A tryptophan on one helix of the target, an AraC family transcriptional regulator from Fluviispira, lay at the heart of the modelled site, among other aromatic side chains and flanking polar loops. The binder was a helical miniprotein of 92 residues. All structures and binding outcomes were computed from models of the complex; none was measured.

Target sequence: MNVIEMKTPKFLVGIETRTQNSLEIKGEGKIPALWNQFFNFFKIDKKISSDIYAIYSNYESDENGQYDYFIGYEIANPDKYLNGDSYVVKQIEVGTYSVISPINKISENVAYSTWQKIWRMNAKQLGGERLFHTDFEVYTNDKKNGQQSLVNIYLSLKK

Starting binder: MKKELTDEEFIFLVGVIHIVSGASGGAKELKKIFSPEEYENFKKRLLKIIERIMEDDLTEEDKKEIEDLKSGKSEESLVKVLKKFLKKLEEQ

Folding the sequences together gives this model.
């Protein structure tokens, strides 16, 4: 676990849904369908990298309430997408983040198992009190190692 | 293993893992997401990726299992077979 300062915002374009963990746990969730939509239909030209961002935002409360879940790519110029009907433009704010980098395995949903650990952690263990503003996951294609899923999880913290 | 995932293949596999290993326990959700035609296309795409990345590491038994899935002869869960092959890839 590592605490960082993000000194510049990130701008992203993607697709988004609103859900909650209780729906996802009982099989009535929205996240599987959003991933299906993403890998079949979502295409953009000028992305900064092929890293995939999954972003949790607009929390109703804490992990037990509703939130927006976004999948997309980082872009340099959000203005090009403001008139798009099919896209959501998202911002990751400057601020303090706890970074959790699990041991990645492509056969497992490592992000989900890591969230289960996070929900049991207190502020001392996380490196700060959670803000519940913008949390995100970055999926990187590690072409050199043959590892297929390298995910890092970023938790917004109160300063 | 020497073969790298393309970015398109990577996106697909990340998405597949979210579908089949999500909070609800995965495999039973495929019928909620896919029409029968979509499921067949998903299966073909997935098996093609497995064959490409594992080409030289597949046993003759593995190759037969893949062919049985493609042809509809296998009664095995696609999710179980997927996880088996991805775990083999991790152990390389």
């Amino acid at each position: 676990m590592n605490v960082i300062e993000m000194k510049t915002p990130k701008f992203l374009v993607g697709i988004e849904t609103r859900t909650q963990n209780s729906l996802e746990i009982k099989g009535e969730g929205k996240i599987p369908a959003l991933w299906n939509q993403f890998f079949n239909f979502f295409k953009i030209d000028k992305k900064i990298s092929s890293d995939i961002y999954a972003i949790y935002s607009n929390y109703e409360s804490d992990e037990n309430g509703q939130y927006d879940y976004f999948i997309g790519y980082e872009i340099a110029n959000p203005d090009k997408y403001l008139n798009g009907d099919s896209y959501v433009v998202k911002q990751i704010e400057v601020g303090t983040y706890s970074v959790i980098s699990p041991i990645n395995k492509i056969s497992e949903n490592v992000a989900y198992s890591t969230w289960q650990k996070i929900w049991r952690m207190n502020a001392k263990q996380l490196g700060g009190e959670r803000l519940f503003h913008t949390d995100f996951e970055v999926y990187t294609n590690d072409k050199k190692n043959g590892q297929q899923s390298l995910v890092n999880i970023y938790l917004s913290l109160k300063k | 293993m020497k073969k790298e995932l393309t970015d398109e293949e990577f996106i697909f596999l990340v998405g597949v893992i979210h579908i089949v290993s999500g909070a609800s326990g995965g495999a039973k959700e495929l019928k909620k997401i896919f029409s029968p035609e979509e499921y067949e296309n998903f299966k073909k795409r997935l098996l093609k990726i497995i064959e490409r990345i594992m080409e030289d590491d597949l046993t003759e038994e593995d190759k037969k299992e893949i062919e049985d899935l493609k042809s509809g002869k296998s009664e095995e869960s696609l999710v179980k077979v997927l996880k088996k092959f991805l775990k083999k890839l991790e152990e390389q």

The binder's first helix lay across target Trp35, Phe38, Phe39, Ile52 and Tyr139. Each step was compared with the template, the best design up to that point. Swaps always refer to the binder.

The first step was p.Leu89Met/p.Glu90Met, in the fifth helix. Leu89 had no steady contact, while Glu90 lay against target Lys105, Ile106 and Ser107, hydrogen-bonding to the latter two. The read was probably no real difference in predicted affinity. Met89 made no steady contact, and Met90 touched only target Ile106, suggesting that the glutamate's bonds were dispensable.

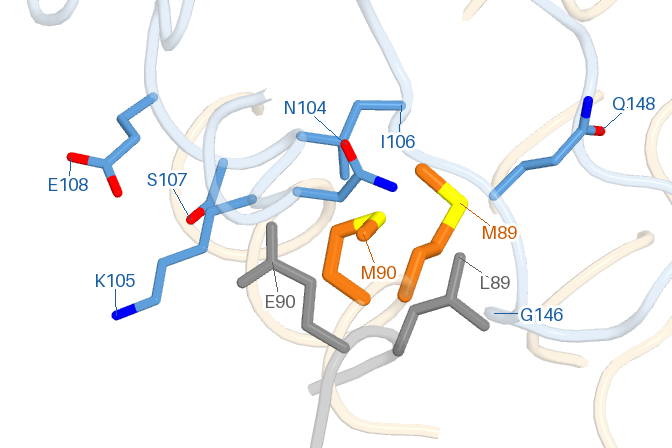
The p.Leu89Met/p.Glu90Met swaps near target Lys105, Ile106 and Ser107, with old side chains gray, new ones orange and target residues blue. In every panel, a dashed line is a polar contact in that particular model; only those that persist from model to model count as bonds in the text.

Next came p.Gly15Ala/p.His18Leu, in the first helix. Gly15 grazed target Trp35 and Phe39; His18 rested against target Trp35 and Tyr139 and hydrogen-bonded to the tyrosine. Judged against the template, the pair conferred diminished predicted binding. Both new residues touched target Trp35, but Leu18 lost Tyr139. Leucine has no polar side-chain atoms to replace that bond, a plausible cause, although the added methyl at position 15 may have contributed.

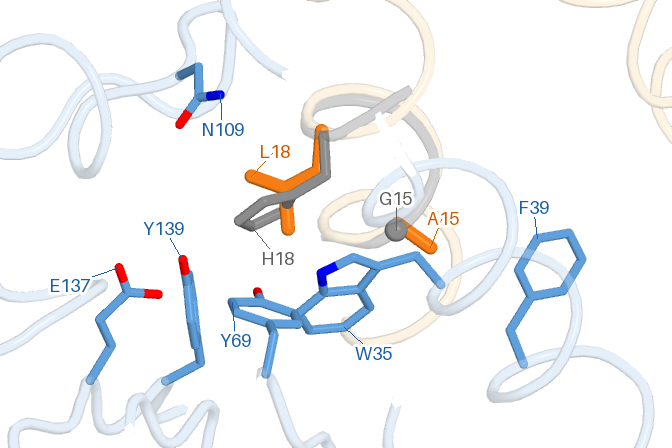
The p.Gly15Ala/p.His18Leu swaps near target Trp35, Phe39 and Tyr139.

In p.Glu4Arg/p.Ile19Thr, the outgoing Glu4 had touched target Lys143, and Ile19, in the first helix, had spanned target Pro32, Asn36 and Phe39. Versus the template, this variant was probably the weaker binder in the model. Arg4 hydrogen-bonded to the backbone of target Asp142 and Lys143, and Thr19 to that of Pro32. These bonds apparently did not repay the loss of isoleucine's nonpolar contacts.

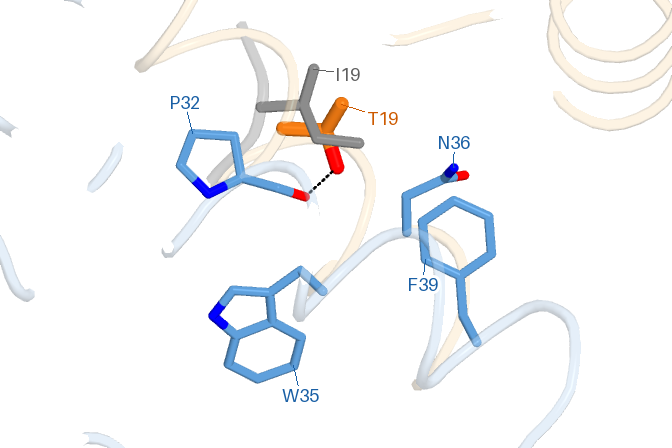
The p.Ile19Thr swap near target Pro32, Asn36 and Phe39.

The p.Ser35Thr/p.Asp62Glu step changed a loop residue and a fourth-helix residue, neither in steady contact with the target. Predicted affinity was probably no different. The replacements also stayed clear of the interface, as expected for conservative swaps away from the site.

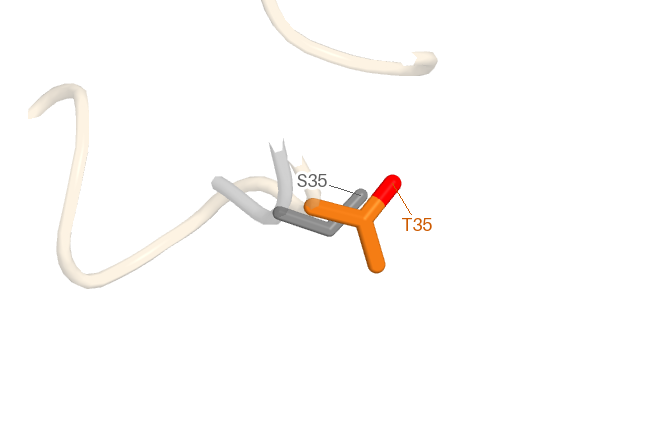
The p.Ser35Thr swap, with no target residue close enough to be drawn.

With p.Ile33His/p.Glu90Phe, the second helix gave up an isoleucine touching target Pro32 and Asn36, and Glu90 was again removed from the target's Lys105 to Ser107 loop. Against the template, this conferred essentially no change in computed binding. His33 retained target Pro32. Phe90 met target Ile106 and Leu150 and formed a backbone hydrogen bond to Asn104, so new contacts may have balanced those lost.

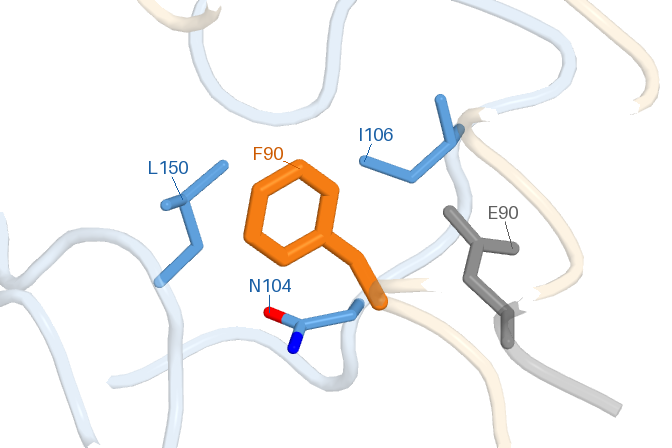
The p.Glu90Phe swap near target Asn104, Ile106 and Leu150, with the old binder laid onto the new pose.

The following step, p.Phe12His/p.Ser21Asp, altered the first helix, where Phe12 touched target Phe39 and the backbone of Ser21 hydrogen-bonded to target Asn109. The variant was predicted to bind about as well as the template. His12 preserved the contact with target Phe39. Asp21 kept the backbone bond and added another to target Asn109, perhaps gaining little because water competes for exposed polar groups.

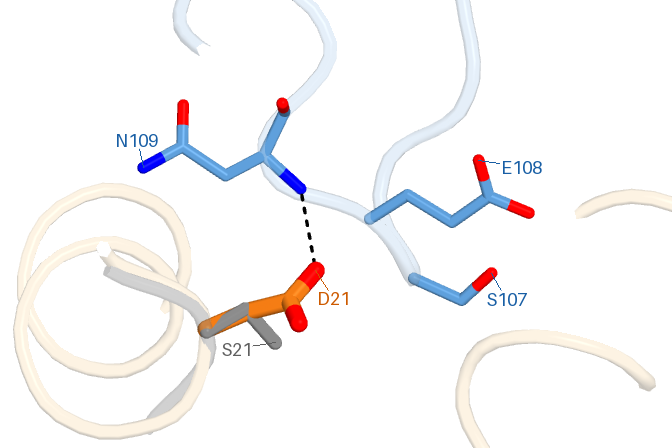
The p.Ser21Asp swap near target Ser107, Glu108 and Asn109.

Two loops changed in p.Leu5Tyr/p.Ala23Val. The backbone of Leu5 had bonded to target Asn141, and Ala23 had nestled against target Glu24, Ile25 and Tyr112. The read was probably no real shift in modelled affinity. Tyr5 kept the backbone bond, but Val23 had no steady contact, and binder Ser24 lost its backbone bond to target Glu24. This part of the interface seemed able to loosen at little cost.

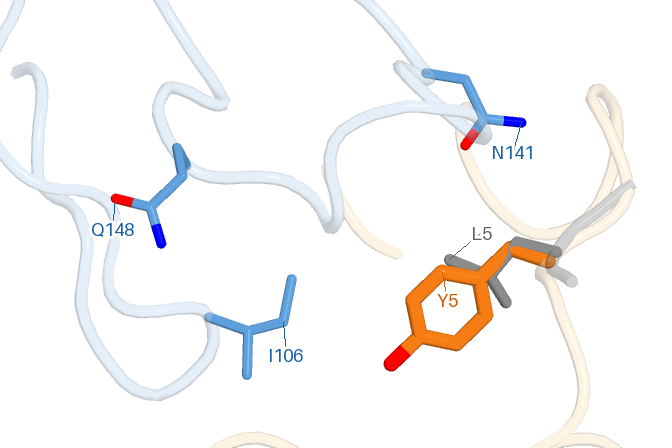
The p.Leu5Tyr swap near target Ile106, Asn141 and Gln148.

The p.Leu5Gln/p.Ile33Met step replaced the leucine bonded to target Asn141 and the isoleucine touching target Pro32 and Asn36. Judged against the template, it conferred greatly diminished predicted binding. Met33 retained only target Pro32, Gln5 made no steady contact, and binder Phe10 lost target Ile52 and Tyr139. Since His33 had shed the same contact without penalty, disturbance around positions 5 and 10 was the likelier explanation, though neither swap was tested alone.

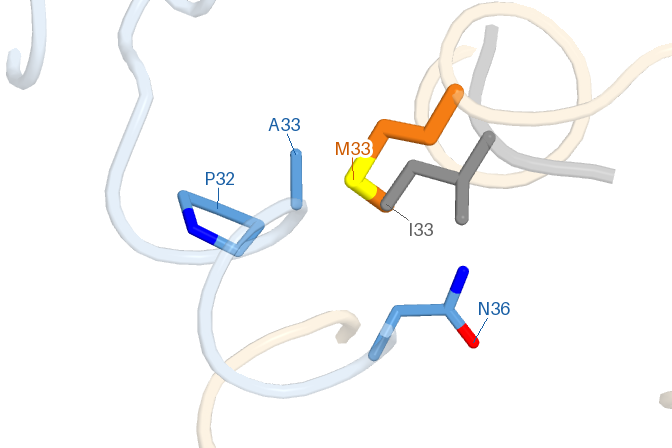
The p.Ile33Met swap near target Pro32, Ala33 and Asn36.

In p.Arg45Lys/p.Leu89Phe, the third helix lost an arginine hydrogen-bonded to target Asn40, while Leu89 had no steady partner. Versus the template, the variant was probably an equally good binder in the model. Lys45 made no steady contact and Phe89 only brushed target Ile106, implying that the arginine's bond was not essential.

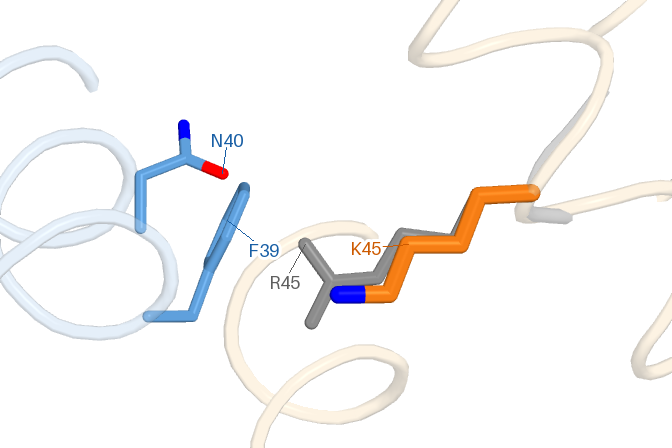
The p.Arg45Lys swap near target Phe39 and Asn40.

The p.His18Ala/p.Leu58Met step removed the histidine contacting target Trp35 and Tyr139, along with a loop leucine that had no steady contact. The read was a probable loss in predicted affinity. Ala18 touched only target Trp35, and Met58 remained off the interface. This pointed more directly to the histidine's contact and hydrogen bond with target Tyr139.

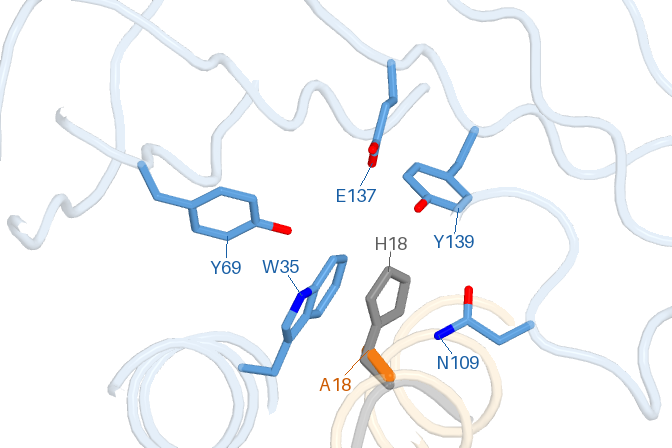
The p.His18Ala swap near target Trp35, Glu137 and Tyr139.

In p.His18Ala/p.Ile19Leu, the same histidine was replaced together with the isoleucine spanning target Pro32, Asn36 and Phe39. Against the template, this conferred reduced computed binding. Ala18 kept only target Trp35, and Leu19 only target Pro32. The differently branched leucine seemed a poorer fit, but p.His18Ala alone could have explained the result.

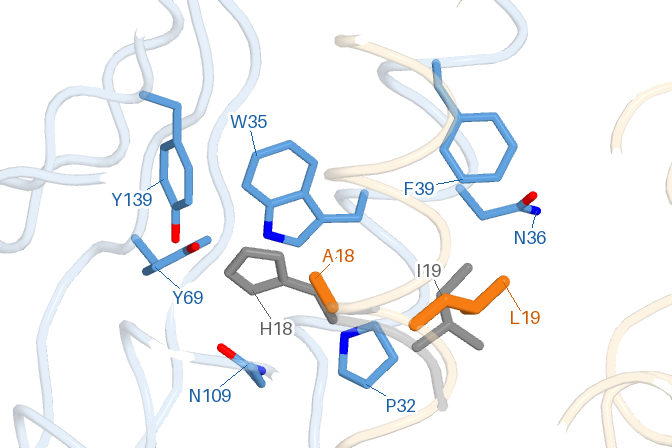
The p.His18Ala/p.Ile19Leu swaps near target Pro32, Trp35, Phe39 and Tyr139.

The p.Leu5Met/p.Ser21Phe step changed two residues that hydrogen-bonded through their backbones, to target Asn141 and Asn109 respectively. Versus the template, the variant was probably the stronger binder in the model, and it became the new template. Met5 kept its bond, while Phe21 traded its own for contact with target Ser107 and Glu108. A broad ring covering this loop was a plausible source of the gain, although the methionine's share was not separated.

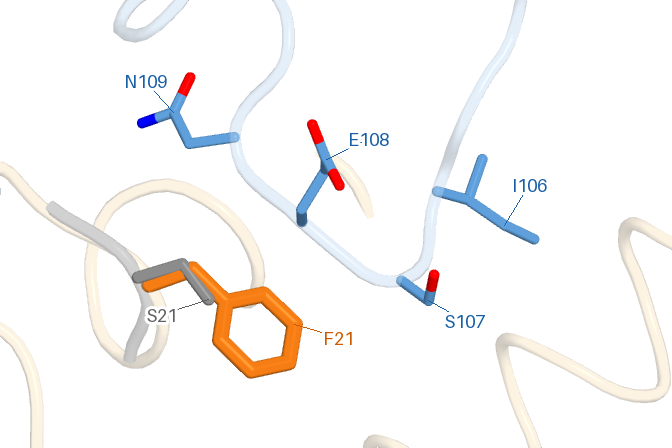
The p.Ser21Phe swap near target Ser107, Glu108 and Asn109.

On that background came p.Ala23Tyr/p.Leu86Val. Ala23 touched target Glu24, Ile25 and Tyr112, and Leu86, in the fifth helix, touched target Ile106 and Ser107. The read was a probable drop in predicted affinity. Both replacements kept those partners, and Tyr23 added target Asn21. The contacts did not explain the loss, though the bulky ring may have strained the binder's loop.

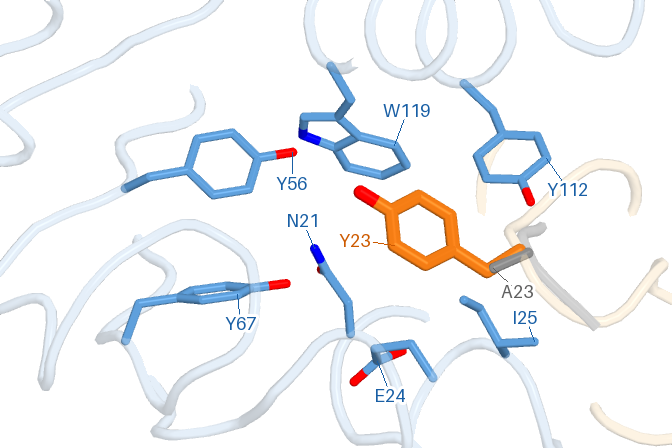
The p.Ala23Tyr swap near target Asn21, Glu24, Ile25 and Tyr112.

In p.Ile19Tyr/p.Lys83Leu, the old residues were the isoleucine against target Pro32, Asn36 and Phe39 and a fifth-helix lysine grazing target Ser107. Judged against the template, the pair conferred much poorer predicted binding. Leu83 still only grazed the serine. Tyr19 kept all of isoleucine's partners and hydrogen-bonded to target Asn36, but binder Asp7 lost its bond to target Asn141. The larger ring may have nudged the first helix out of its seat.

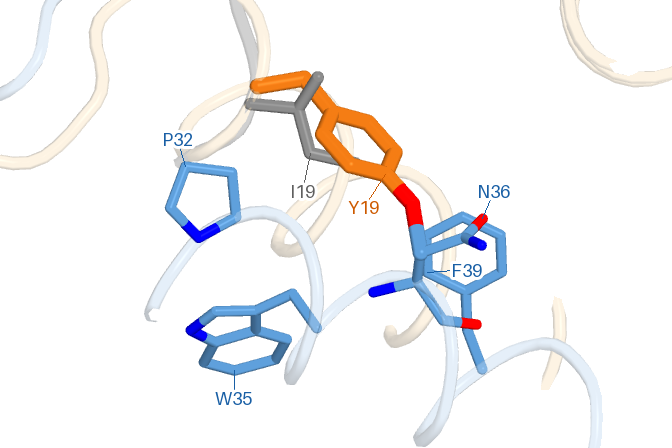
The p.Ile19Tyr swap near target Pro32, Asn36 and Phe39.

The p.Phe21His/p.Lys87Ile step replaced the ring covering target Ser107 and Glu108 and another fifth-helix lysine that brushed Ser107. The variant was predicted to be a weaker binder than the template. Ile87 remained marginal. His21 contacted target Asn109 and Tyr112 instead, and binder Ala23 lost its partners. The smaller, more polar ring apparently could not stand in for phenylalanine.

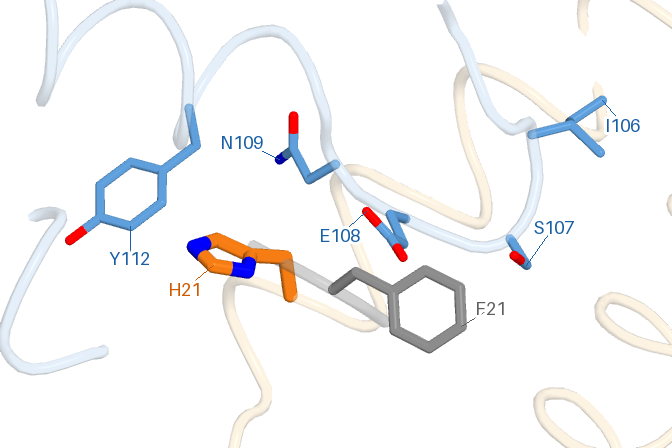
The p.Phe21His swap near target Ser107, Glu108, Asn109 and Tyr112.

Next was p.Ser24Tyr/p.Arg45Val. Binder Ser24, in a loop, skimmed target Glu24 through Gly27, and Arg45 hydrogen-bonded to target Asn40. The read was a probable loss in computed affinity. Tyr24 lay against target Ile25, and Val45 made no steady contact. Lysine had dropped the same bond without penalty, so loop crowding or valine's poor fit to a helix seemed likelier causes.

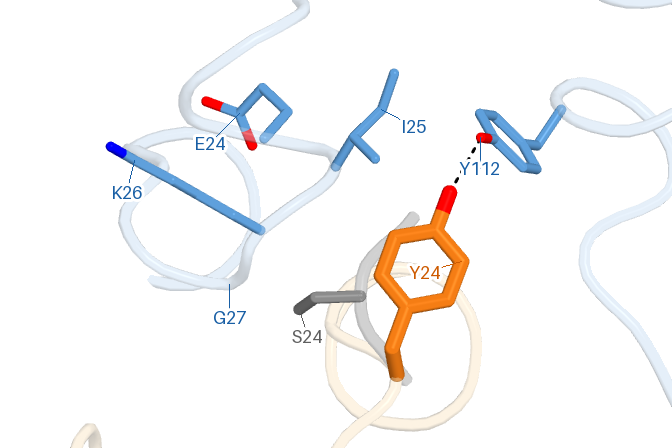
The p.Ser24Tyr swap near target Glu24, Ile25, Lys26 and Gly27.

In p.Phe12Leu/p.Ile19Ala, both outgoing residues touched target Phe39, with Ile19 also reaching Pro32 and Asn36. Against the template, this conferred sharply diminished predicted binding. Leu12 held on to target Phe39, but Ala19 scarcely reached Pro32. Alanine probably left a gap, consistent with position 19 needing a close match in size and shape.

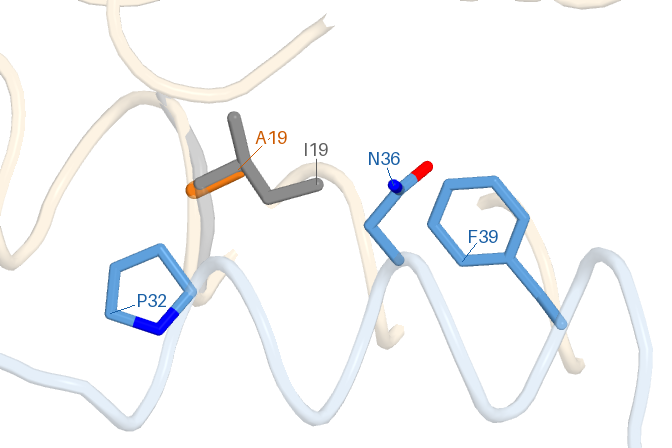
The p.Ile19Ala swap near target Pro32, Asn36 and Phe39.

The p.Ala23Pro/p.Glu29Met step changed the alanine against target Glu24, Ile25 and Tyr112 and a second-helix glutamate that grazed target Gly27. Versus the template, the variant was probably the stronger binder in the model, and it was carried forward. Pro23 kept alanine's partners, while Met29 settled against target Gly27 and Pro32. Proline may have stiffened the loop without much added bulk, and methionine offered nonpolar surface in place of a charge; their contributions were not separated.

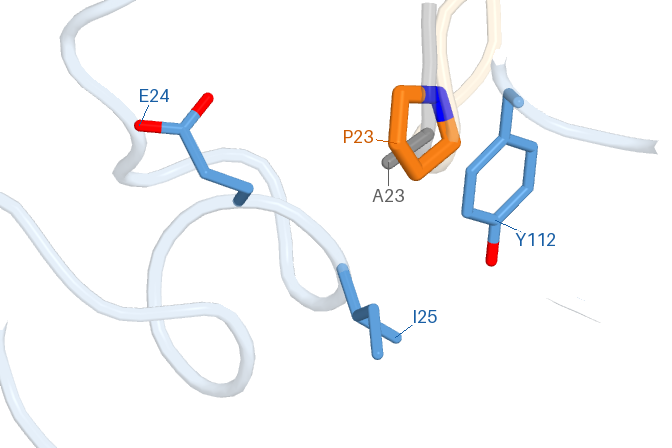
The p.Ala23Pro swap near target Glu24, Ile25 and Tyr112.

That design, p.Leu5Met/p.Ser21Phe/p.Ala23Pro/p.Glu29Met relative to the start, was the best overall. It was predicted to bind better than the starting binder, with a confidently modelled interface.

Final binder: MKKEMTDEEFIFLVGVIHIVFGPSGGAKMLKKIFSPEEYENFKKRLLKIIERIMEDDLTEEDKKEIEDLKSGKSEESLVKVLKKFLKKLEEQ

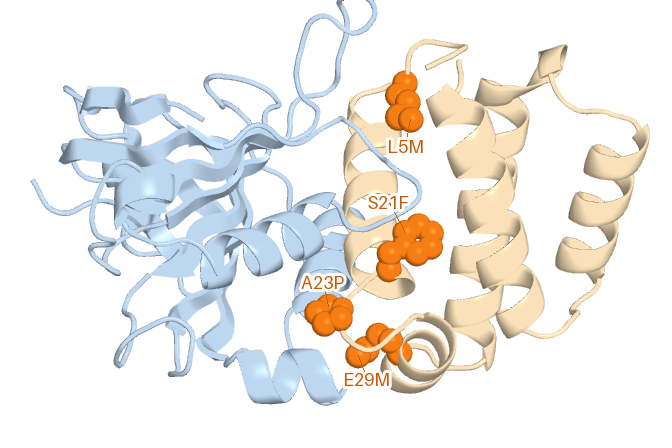
The whole final complex, with the target pale blue, the binder pale orange and side chains that differ from the start as orange spheres.

Overall, the predictions favored an interface carried by the binder's first helix. Its Phe10, Ile11 and Val14, never swapped, covered the target's hydrophobic patch of Trp35, Phe38, Phe39, Ile52 and Tyr139, while binder Asp7 formed a salt bridge with target Lys143. Position 18 favored histidine, able both to touch target Trp35 and to hydrogen-bond to Tyr139. Position 19 favored isoleucine against target Pro32, Asn36 and Phe39; every variant with a smaller, larger or differently branched residue there fared worse.

At the edges, with the caveat that swaps came in pairs, the predictions favored phenylalanine at binder position 21 over the target's Ser107 loop, compact proline at 23, methionine at 29 beside target Pro32, and a residue at 5 that preserved the backbone bond to target Asn141. Binder positions 12, 89 and 90 tolerated some change. The models argued against replacing His18 or Ile19, putting tyrosine at 23 or 24, and trading well-fitted nonpolar contacts for extra hydrogen bonds.